The target was a VRR-NUC domain-containing protein from Eubacteriales.

Target sequence: MYGNLKRGEDTEQMGVIDWANWNAGRFPELKLLFHIPNGGKRDIKEAARFKAMGVKPGVPDLCLPVPMNGFAGLYIEMKYDKNKPTEKQKEWIRALKEQGYKVIICYSSIDATQELEKYLQGKRTILYDPDFDPAIRQQKDRAKERQEDR

Starting binder sequence: SKEERLEELGKRFRAAQIRFFRQLEALYDEGERTGDDEKAEAKIKRLKASYKAEADELHAEYKAAQ

Structure prediction before any mutation:
């Protein structure tokens, strides 16, 4: 049991992760989608340890580190209902955009998965050697194989 | 055309996903309203398994059409 079944940012984020797992066959890049820990525990000692390990408040919830459409990658801040980004979240969003990342704010699993699909249907940005990314190479091989079979 | 077939399959993927999220939202709301988390979790698990099966079938059609 995940501990909280009430709808909120957590349930919407979990829906995005479920979607990514189920759609990795269609978009292999979704295997790289991950959650960035951005909150601490109530325990003062645990909070200090997480901060020392590099946990930072305000970092967006999800990262897809796949260069597309001229962007270095995609970050997603999950929100629910009428919640707005905090000042720390706004600072992170600006800083990441300045580094060439696409950063979006999504209020539901539906919105986030639509944006992820749109992002992945675009054009690859060659920022690294594709020979070291088997998912990209395999995708190219499958497209070539399908074309030859027709 | 192949492009038209792939576009049609993409729309079917999206429709199925929207239906799943709407049904999932309803099950979360039911669990909150009734207070029966165990029953709601069981229904959610079955819904996820059903959607996974549909998504797998759509993926196979998408691969065949590429």
């Amino acid at each position: 049991m995940y501990g909280n079944l009430k709808r909120g940012e957590d349930t919407e984020q979990m829906g995005v992760i479920d979607w990514a797992n189920w759609n990795a066959g269609r978009f292999p890049e979704l295997k790289l989608l991950f959650h960035i820990p951005n909150g601490g525990k109530r325990d003062i000692k645990e909070a200090a340890r997480f901060k020392a390990m590099g946990v930072k408040p305000g970092v967006p919830d999800l990262c897809l580190p796949v260069p597309m459409n001229g962007f270095a990658g995609l970050y997603i801040e999950m929100k629910y209902d009428k919640n707005k980004p905090t000042e720390k979240q706004k600072e992170w969003i600006r800083a990441l955009k300045e580094q060439g990342y696409k950063v979006i704010i999504c209020y539901s699993s539906i919105d986030a998965t639509q944006e992820l699909e749109k992002y992945l249907q675009g054009k690859r940005t060659i920022l690294y050697d594709p020979d070291f990314d088997p998912a990209i190479r395999q995708q190219k091989d499958r497209a070539k194989e399908r074309q030859e079979d027709r | 055309s192949k492009e038209e077939r792939l576009e049609e399959l993409g729309k079917r993927f999206r429709a199925a996903q929207i239906r799943f999220f709407r049904q999932l939202e309803a099950l979360y709301d039911e669990g909150e309203r009734t207070g029966d988390d165990e029953k709601a979790e069981a229904k959610i698990k079955r819904l996820k398994a059903s959607y996974k099966a549909e998504a797998d079938e759509l993926h196979a059609e998408y691969k065949a059409a590429q």

Nothing was tested at the bench: all structures and effects on binding were computed predictions.

## Round 1: Positions 25 and 41

Mutating the binder's glutamate 25 to isoleucine and glutamate 41 to phenylalanine lowered predicted affinity. Glu25 had formed a salt bridge with target Arg7, while Glu41 had touched target Met1 and Leu5. The variant could not be placed reliably, and neither mutation could be blamed alone.

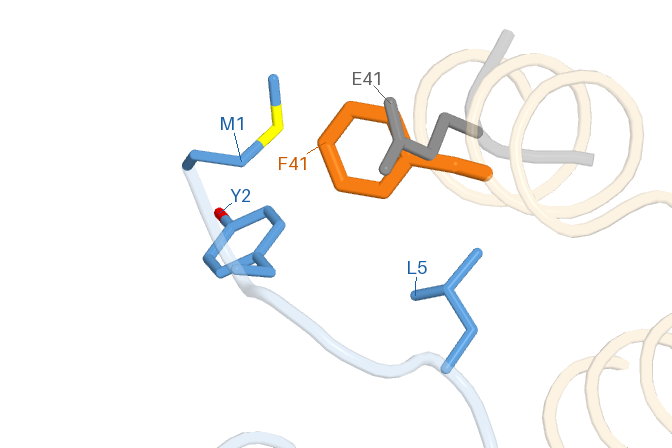
Glutamate 41 to phenylalanine, with the old side chain gray, the new one orange, and target Met1, Tyr2 and Leu5 blue. Here and below, any dashes link polar atoms that lie close in one sampled model; some don't hold up in repeat predictions, and the text doesn't count them.

## Round 2: Position 41

Glutamate 41 to methionine ranked about level with the parent sequence, still the starting binder. Methionine kept the contact with target Leu5 and lost Met1, suggesting that this spot did not need a charge.

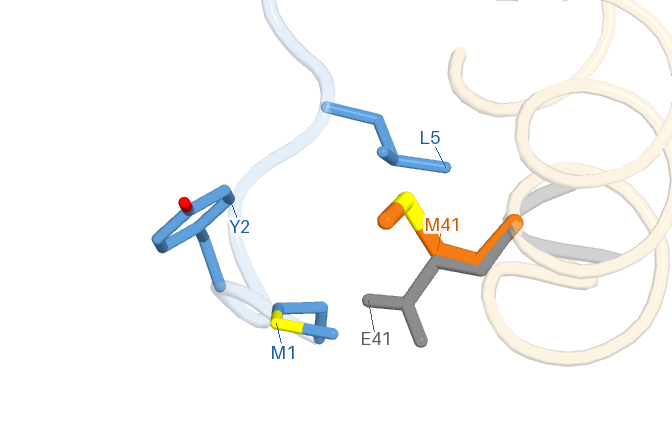
Glutamate 41 to methionine beside target Met1, Tyr2 and Leu5.

## Round 3: Positions 20 and 41

Pairing phenylalanine 20 to tyrosine with glutamate 41 to methionine left predicted affinity essentially unchanged. Either ring rested against target Trp22, and methionine again met target Leu5. Neither mutation was kept.

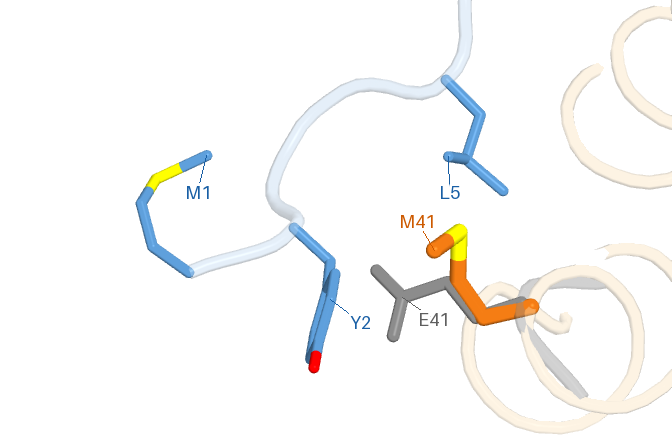
Glutamate 41 to methionine with target Met1, Tyr2 and Leu5.

## Round 4: Position 64

Alanine 64 to lysine made no real difference to the ranking and was set aside. Neither residue, near the end of the binder's second helix, contacted the target consistently.

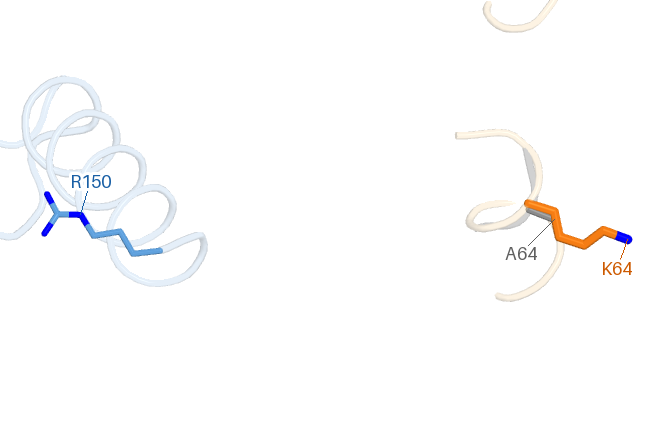
Alanine 64 to lysine, shown with target Arg150.

## Round 5: Position 25

Glutamate 25 to lysine ranked far worse, with no dependable binding geometry. The mutation replaced a salt bridge partner of target Arg7 with a positive charge, so repulsion was a likely cause.

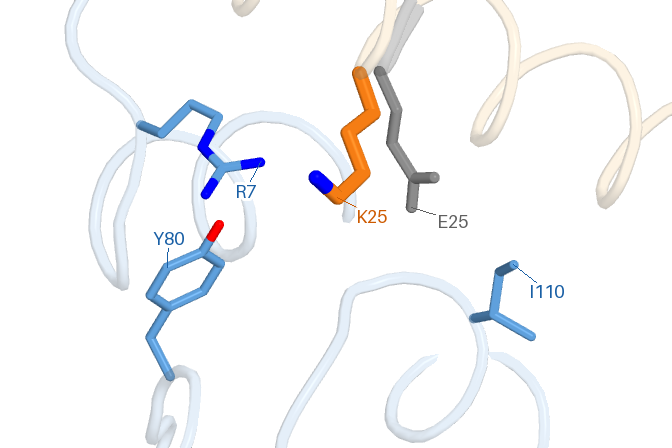
Glutamate 25 to lysine among target Arg7, Tyr80 and Ile110.

## Round 6: Position 32

Changing glutamate 32 to tryptophan raised predicted affinity, and the variant became the parent sequence. Glutamate had touched only target Lys6. Tryptophan also reached target Tyr2 and Gly3, with a backbone-to-backbone hydrogen bond to the latter. Binder Asp37 gained contact with Gly3 too, plus hydrogen bonds to target Asn4. The broad ring may have helped settle this target loop against the binder.

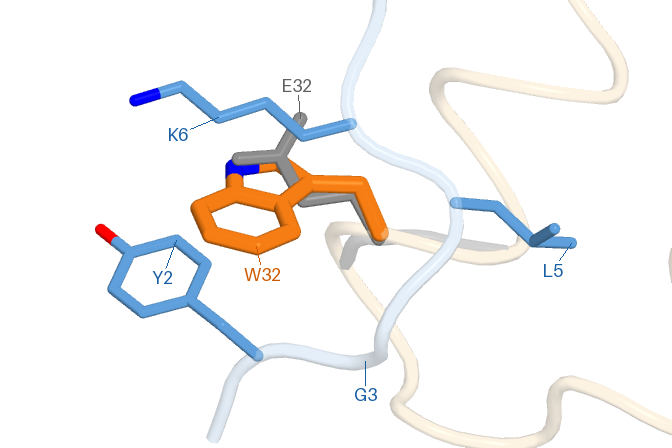
Glutamate 32 to tryptophan beside target Tyr2, Gly3, Leu5 and Lys6.

## Round 7: Positions 29 and 52

Together, aspartate 29 to glutamine and lysine 52 to tryptophan were far inferior by the score. Asp29 had paired with target Arg7, and Lys52 had lain against target Trp22. Lost charge or added bulk could have mattered, but no reliable complex emerged to distinguish them.

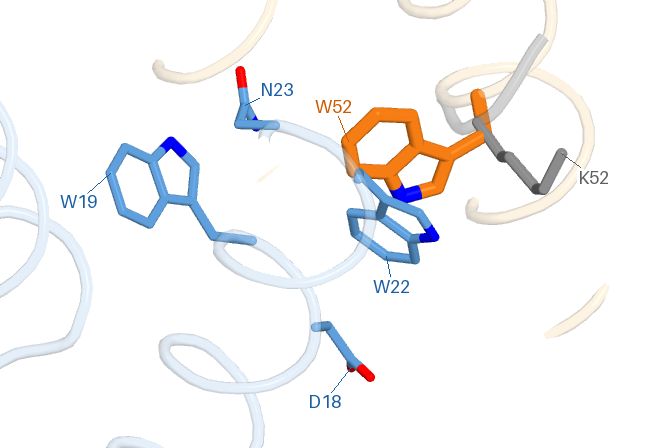
Lysine 52 to tryptophan, overlaid on the parent's pose, with target Asp18, Trp19, Trp22 and Asn23.

## Round 8: Positions 21 and 25

With phenylalanine 21 to isoleucine and glutamate 25 to tyrosine, predicted affinity was much lower and the binder's placement uncertain. Phe21 had nestled among target Gly15, Trp19, Ser109, Ile110 and Thr113. A shorter, branched side chain might have filled that space poorly, although Glu25's contact with target Arg7 was also at stake.

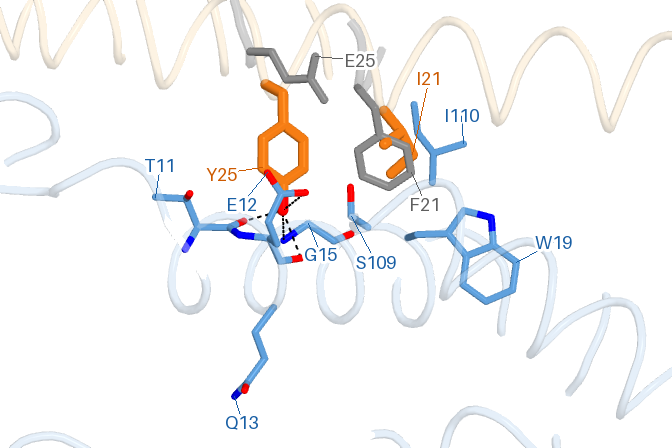
Phenylalanine 21 to isoleucine and glutamate 25 to tyrosine near target Glu12, Gly15, Trp19 and Ile110.

## Round 9: Position 55

Alanine 55 to valine ranked far below the parent sequence. Alanine had only grazed target Trp22, yet the valine variant had no convincing docked arrangement. There may have been no room for a branched side chain, and valine also suits helices less well.

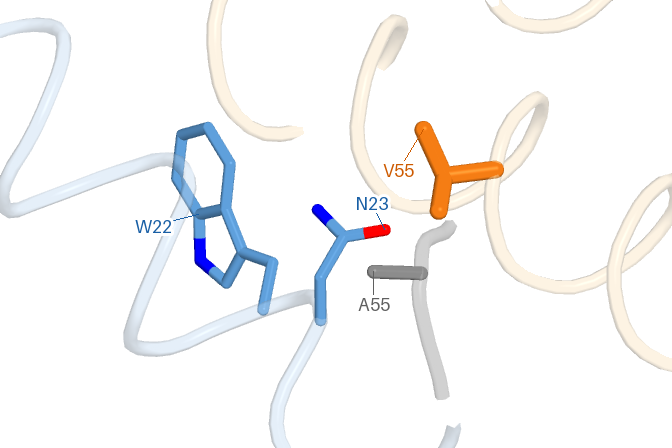
Alanine 55 to valine beside target Trp22 and Asn23.

## Round 10: Position 13

Phenylalanine 13 to tryptophan was inferior by the score. Both rings leaned on target Arg26, and binder Asp29 even gained packing against target Arg7, so the contacts did not explain the decline.

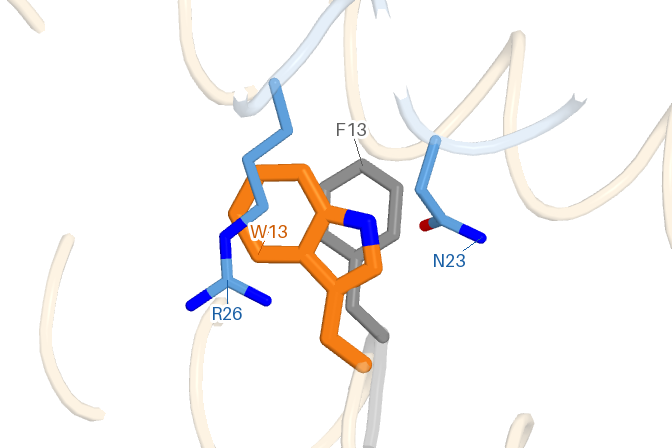
Phenylalanine 13 to tryptophan near target Asn23 and Arg26.

## Round 11: Position 29

Switching aspartate 29 to lysine sharply lowered predicted affinity and left the complex unresolved. As at binder position 25, an acid facing target Arg7 became a base, which probably repelled it.

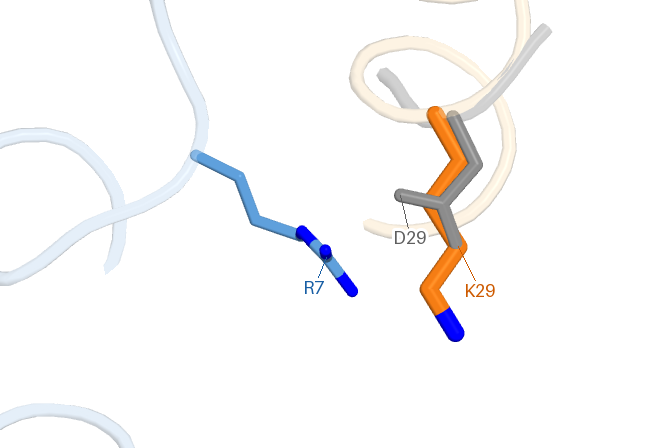
Aspartate 29 to lysine with target Arg7.

## Round 12: Positions 13 and 41

Phenylalanine 13 to tyrosine plus glutamate 41 to methionine ranked better, and both entered the parent sequence. They kept their respective target partners, Arg26 and Leu5. Elsewhere, binder His59 moved its hydrogen bond from the backbone of target Gly25 to that of Trp22 and gained contact with target Asn23, while binder Gln17 lost a hydrogen bond to target Trp19.

Methionine's earlier neutrality hinted at a role for tyrosine, but that came from a different parent sequence, and tyrosine was never tried alone.

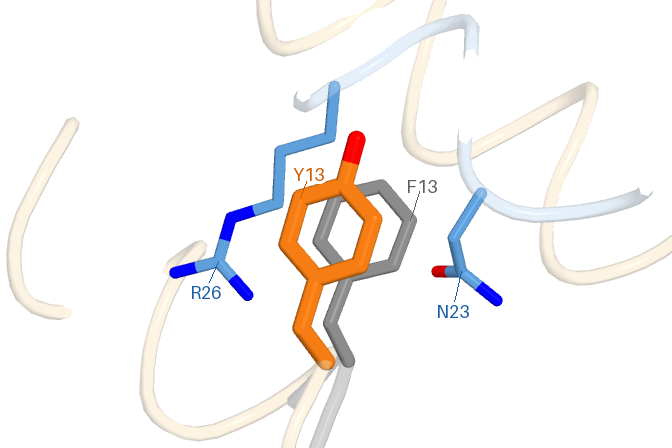
Phenylalanine 13 to tyrosine near target Asn23 and Arg26.

## Round 13: Positions 25 and 59

Combining glutamate 25 to tyrosine with histidine 59 to asparagine produced a near tie, so the parent sequence stayed. Glu25 had sat near the like charge of target Glu12, whereas Tyr25 hydrogen-bonded to it and to the backbone of target Ser109 and Ile110. Asn59 kept the bond to target Trp22 but lost target Asn23 and Arg26, and binder Asp29 lost its salt bridge. Gains and losses may have cancelled.

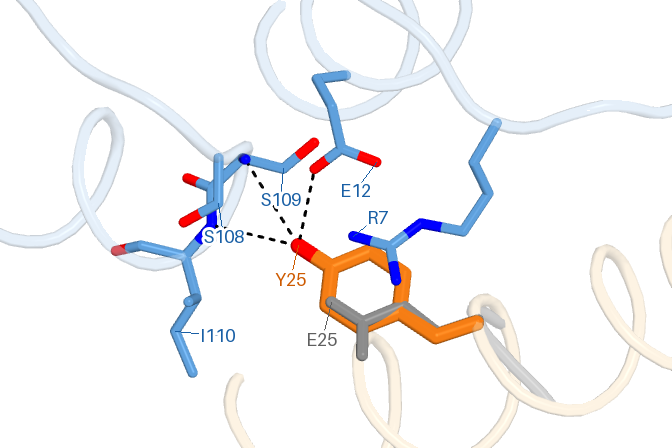
Glutamate 25 to tyrosine among target Arg7, Glu12, Ser109 and Ile110.

## Round 14: Position 55

Alanine 55 to valine, now on the updated parent sequence, again ranked far worse. Alanine's light touch on target Trp22 gave way to an uncertain complex, reinforcing the inference that this position needed to stay small.

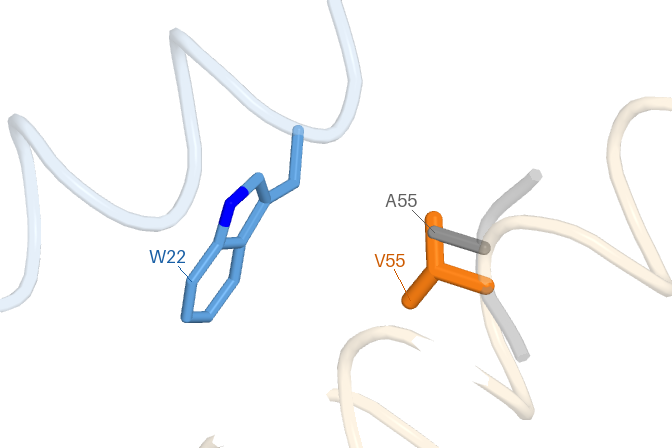
Alanine 55 to valine beside target Trp22.

## Round 15: Position 59

For histidine 59 to glutamate, predicted affinity was far lower, with no trustworthy placement. Histidine had touched target Asn23, Gly25 and Arg26 and bonded to the backbone of target Trp22. Histidine and asparagine can both donate a hydrogen bond, and charged glutamate's inability to do so was a plausible explanation.

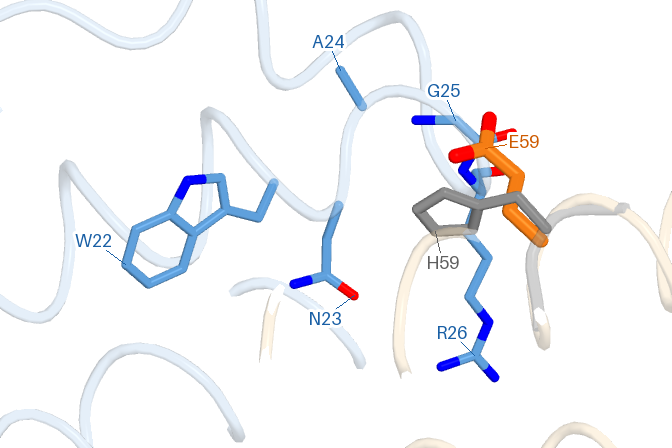
Histidine 59 to glutamate, overlaid on the parent's pose, with target Trp22 through Arg26.

## Round 16: Position 21

Phenylalanine 21 to tyrosine proved far inferior by the score, and its binding geometry was unclear. Only a hydroxyl had been added, suggesting that the niche around target Gly15, Trp19 and Ile110 could not accept the extra length or polarity.

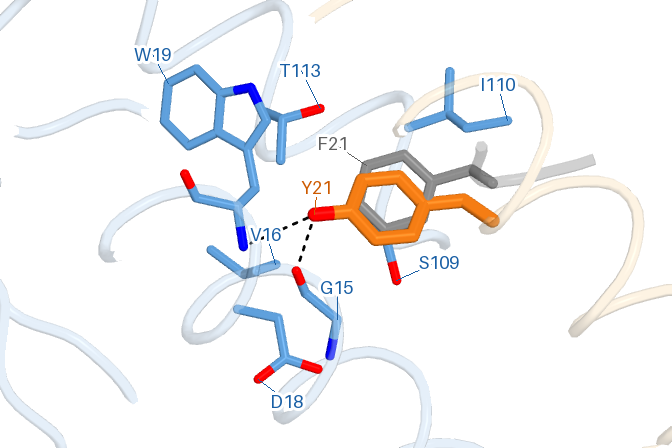
Phenylalanine 21 to tyrosine among target Gly15, Trp19, Ser109, Ile110 and Thr113.

## Round 17: Positions 31 and 32

A variant carrying glycine 31 to alanine and tryptophan 32 to glutamate ranked worse. Ala31 met target Leu5, and binder Glu25 regained its salt bridge. However, position 32 lost target Tyr2 and Gly3, and binder Asp37 lost target Gly3 and Asn4. This mirrored round 6, pointing to tryptophan's removal without isolating it.

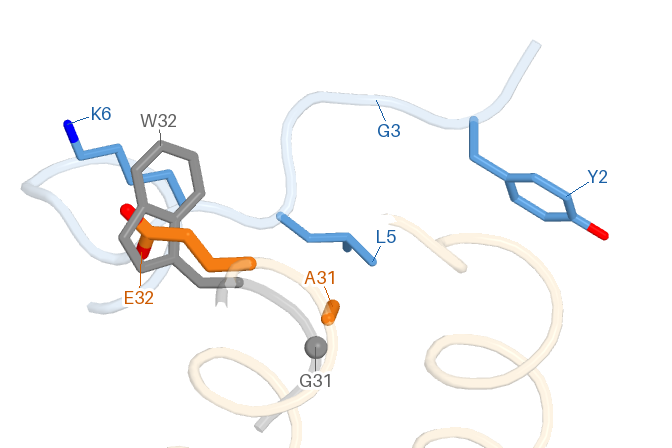
Glycine 31 to alanine and tryptophan 32 to glutamate beside target Tyr2, Gly3, Leu5 and Lys6.

## Round 18: Position 17

Mutating glutamine 17 to alanine gave much higher predicted affinity and a new parent sequence. Glutamine had rested on target Trp19 and hydrogen-bonded to target Thr113. Alanine merely brushed Trp19, but binder Arg14 now lay against Thr113 and hydrogen-bonded to it. The smaller side chain may have made room for the arginine.

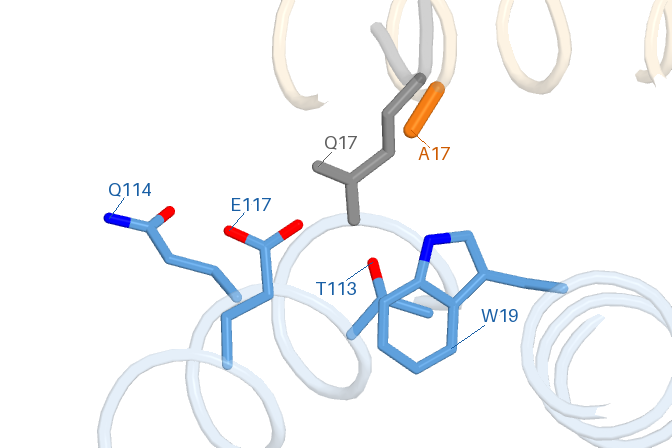
Glutamine 17 to alanine near target Trp19, Thr113, Gln114 and Glu117.

## Round 19: Positions 14 and 48

Arginine 14 to valine with lysine 48 to tyrosine ranked far worse and yielded no credible complex. Arg14 had hydrogen-bonded to target Thr113 and the Ile110 backbone, and paired with target Glu117. Lys48 had paired with target Asp18 and touched target Trp22. Removing both salt bridges probably hurt, though each mutation's share was unknown.

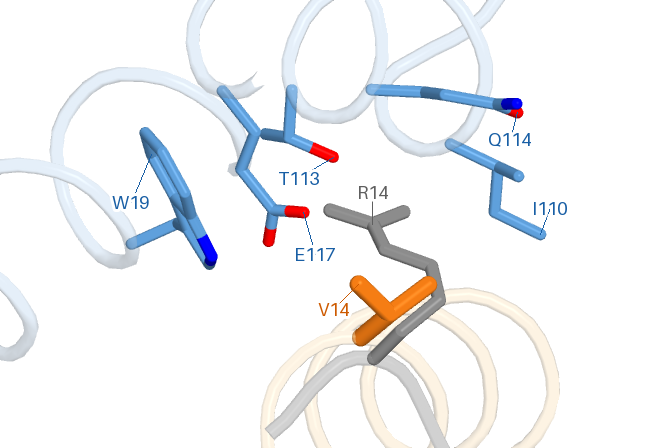
Arginine 14 to valine, overlaid on the parent's pose, with target Ile110, Thr113, Gln114 and Glu117.

## The final design

The best design came from round 18 and ranked far better than the start. It carried phenylalanine 13 to tyrosine, glutamine 17 to alanine, glutamate 32 to tryptophan and glutamate 41 to methionine.

Final binder sequence: SKEERLEELGKRYRAAAIRFFRQLEALYDEGWRTGDDEKAMAKIKRLKASYKAEADELHAEYKAAQ

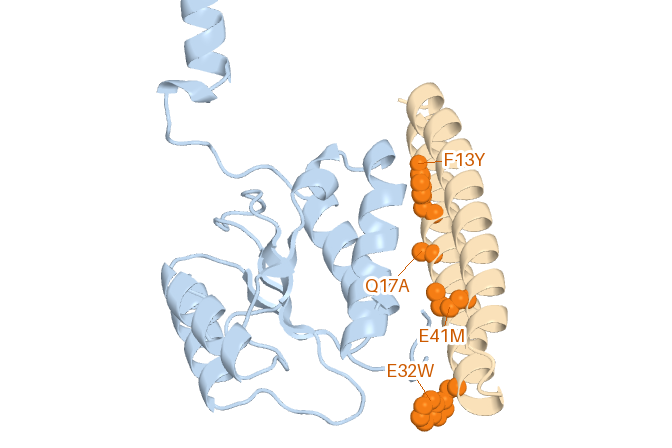
The final complex, with the target pale blue, the binder pale orange and the mutated side chains as orange spheres.

## What the predictions favored

The predictions favored an aromatic binder face against the target's helices: Phe21 between target Gly15, Trp19 and Ile110, Phe20 and Tyr51 against target Trp22, and Tyr13 and Tyr62 against target Arg26. At the target's N-terminal loop they preferred tryptophan at binder position 32, although it retained only its contact with target Lys6 in the final model.

Around this face, they favored complementary charges, with binder Arg14 and Lys48 opposite target Glu117 and Asp18, and binder Asp29 opposite target Arg7. Binder position 59 appeared to need a hydrogen bond donor, while 17 and 55 did best as small alanines.

The binder substitutions to avoid, by these predictions, were lysine at 25 or 29, glutamate at 59, tyrosine at 21, tryptophan at 13 and valine at 55.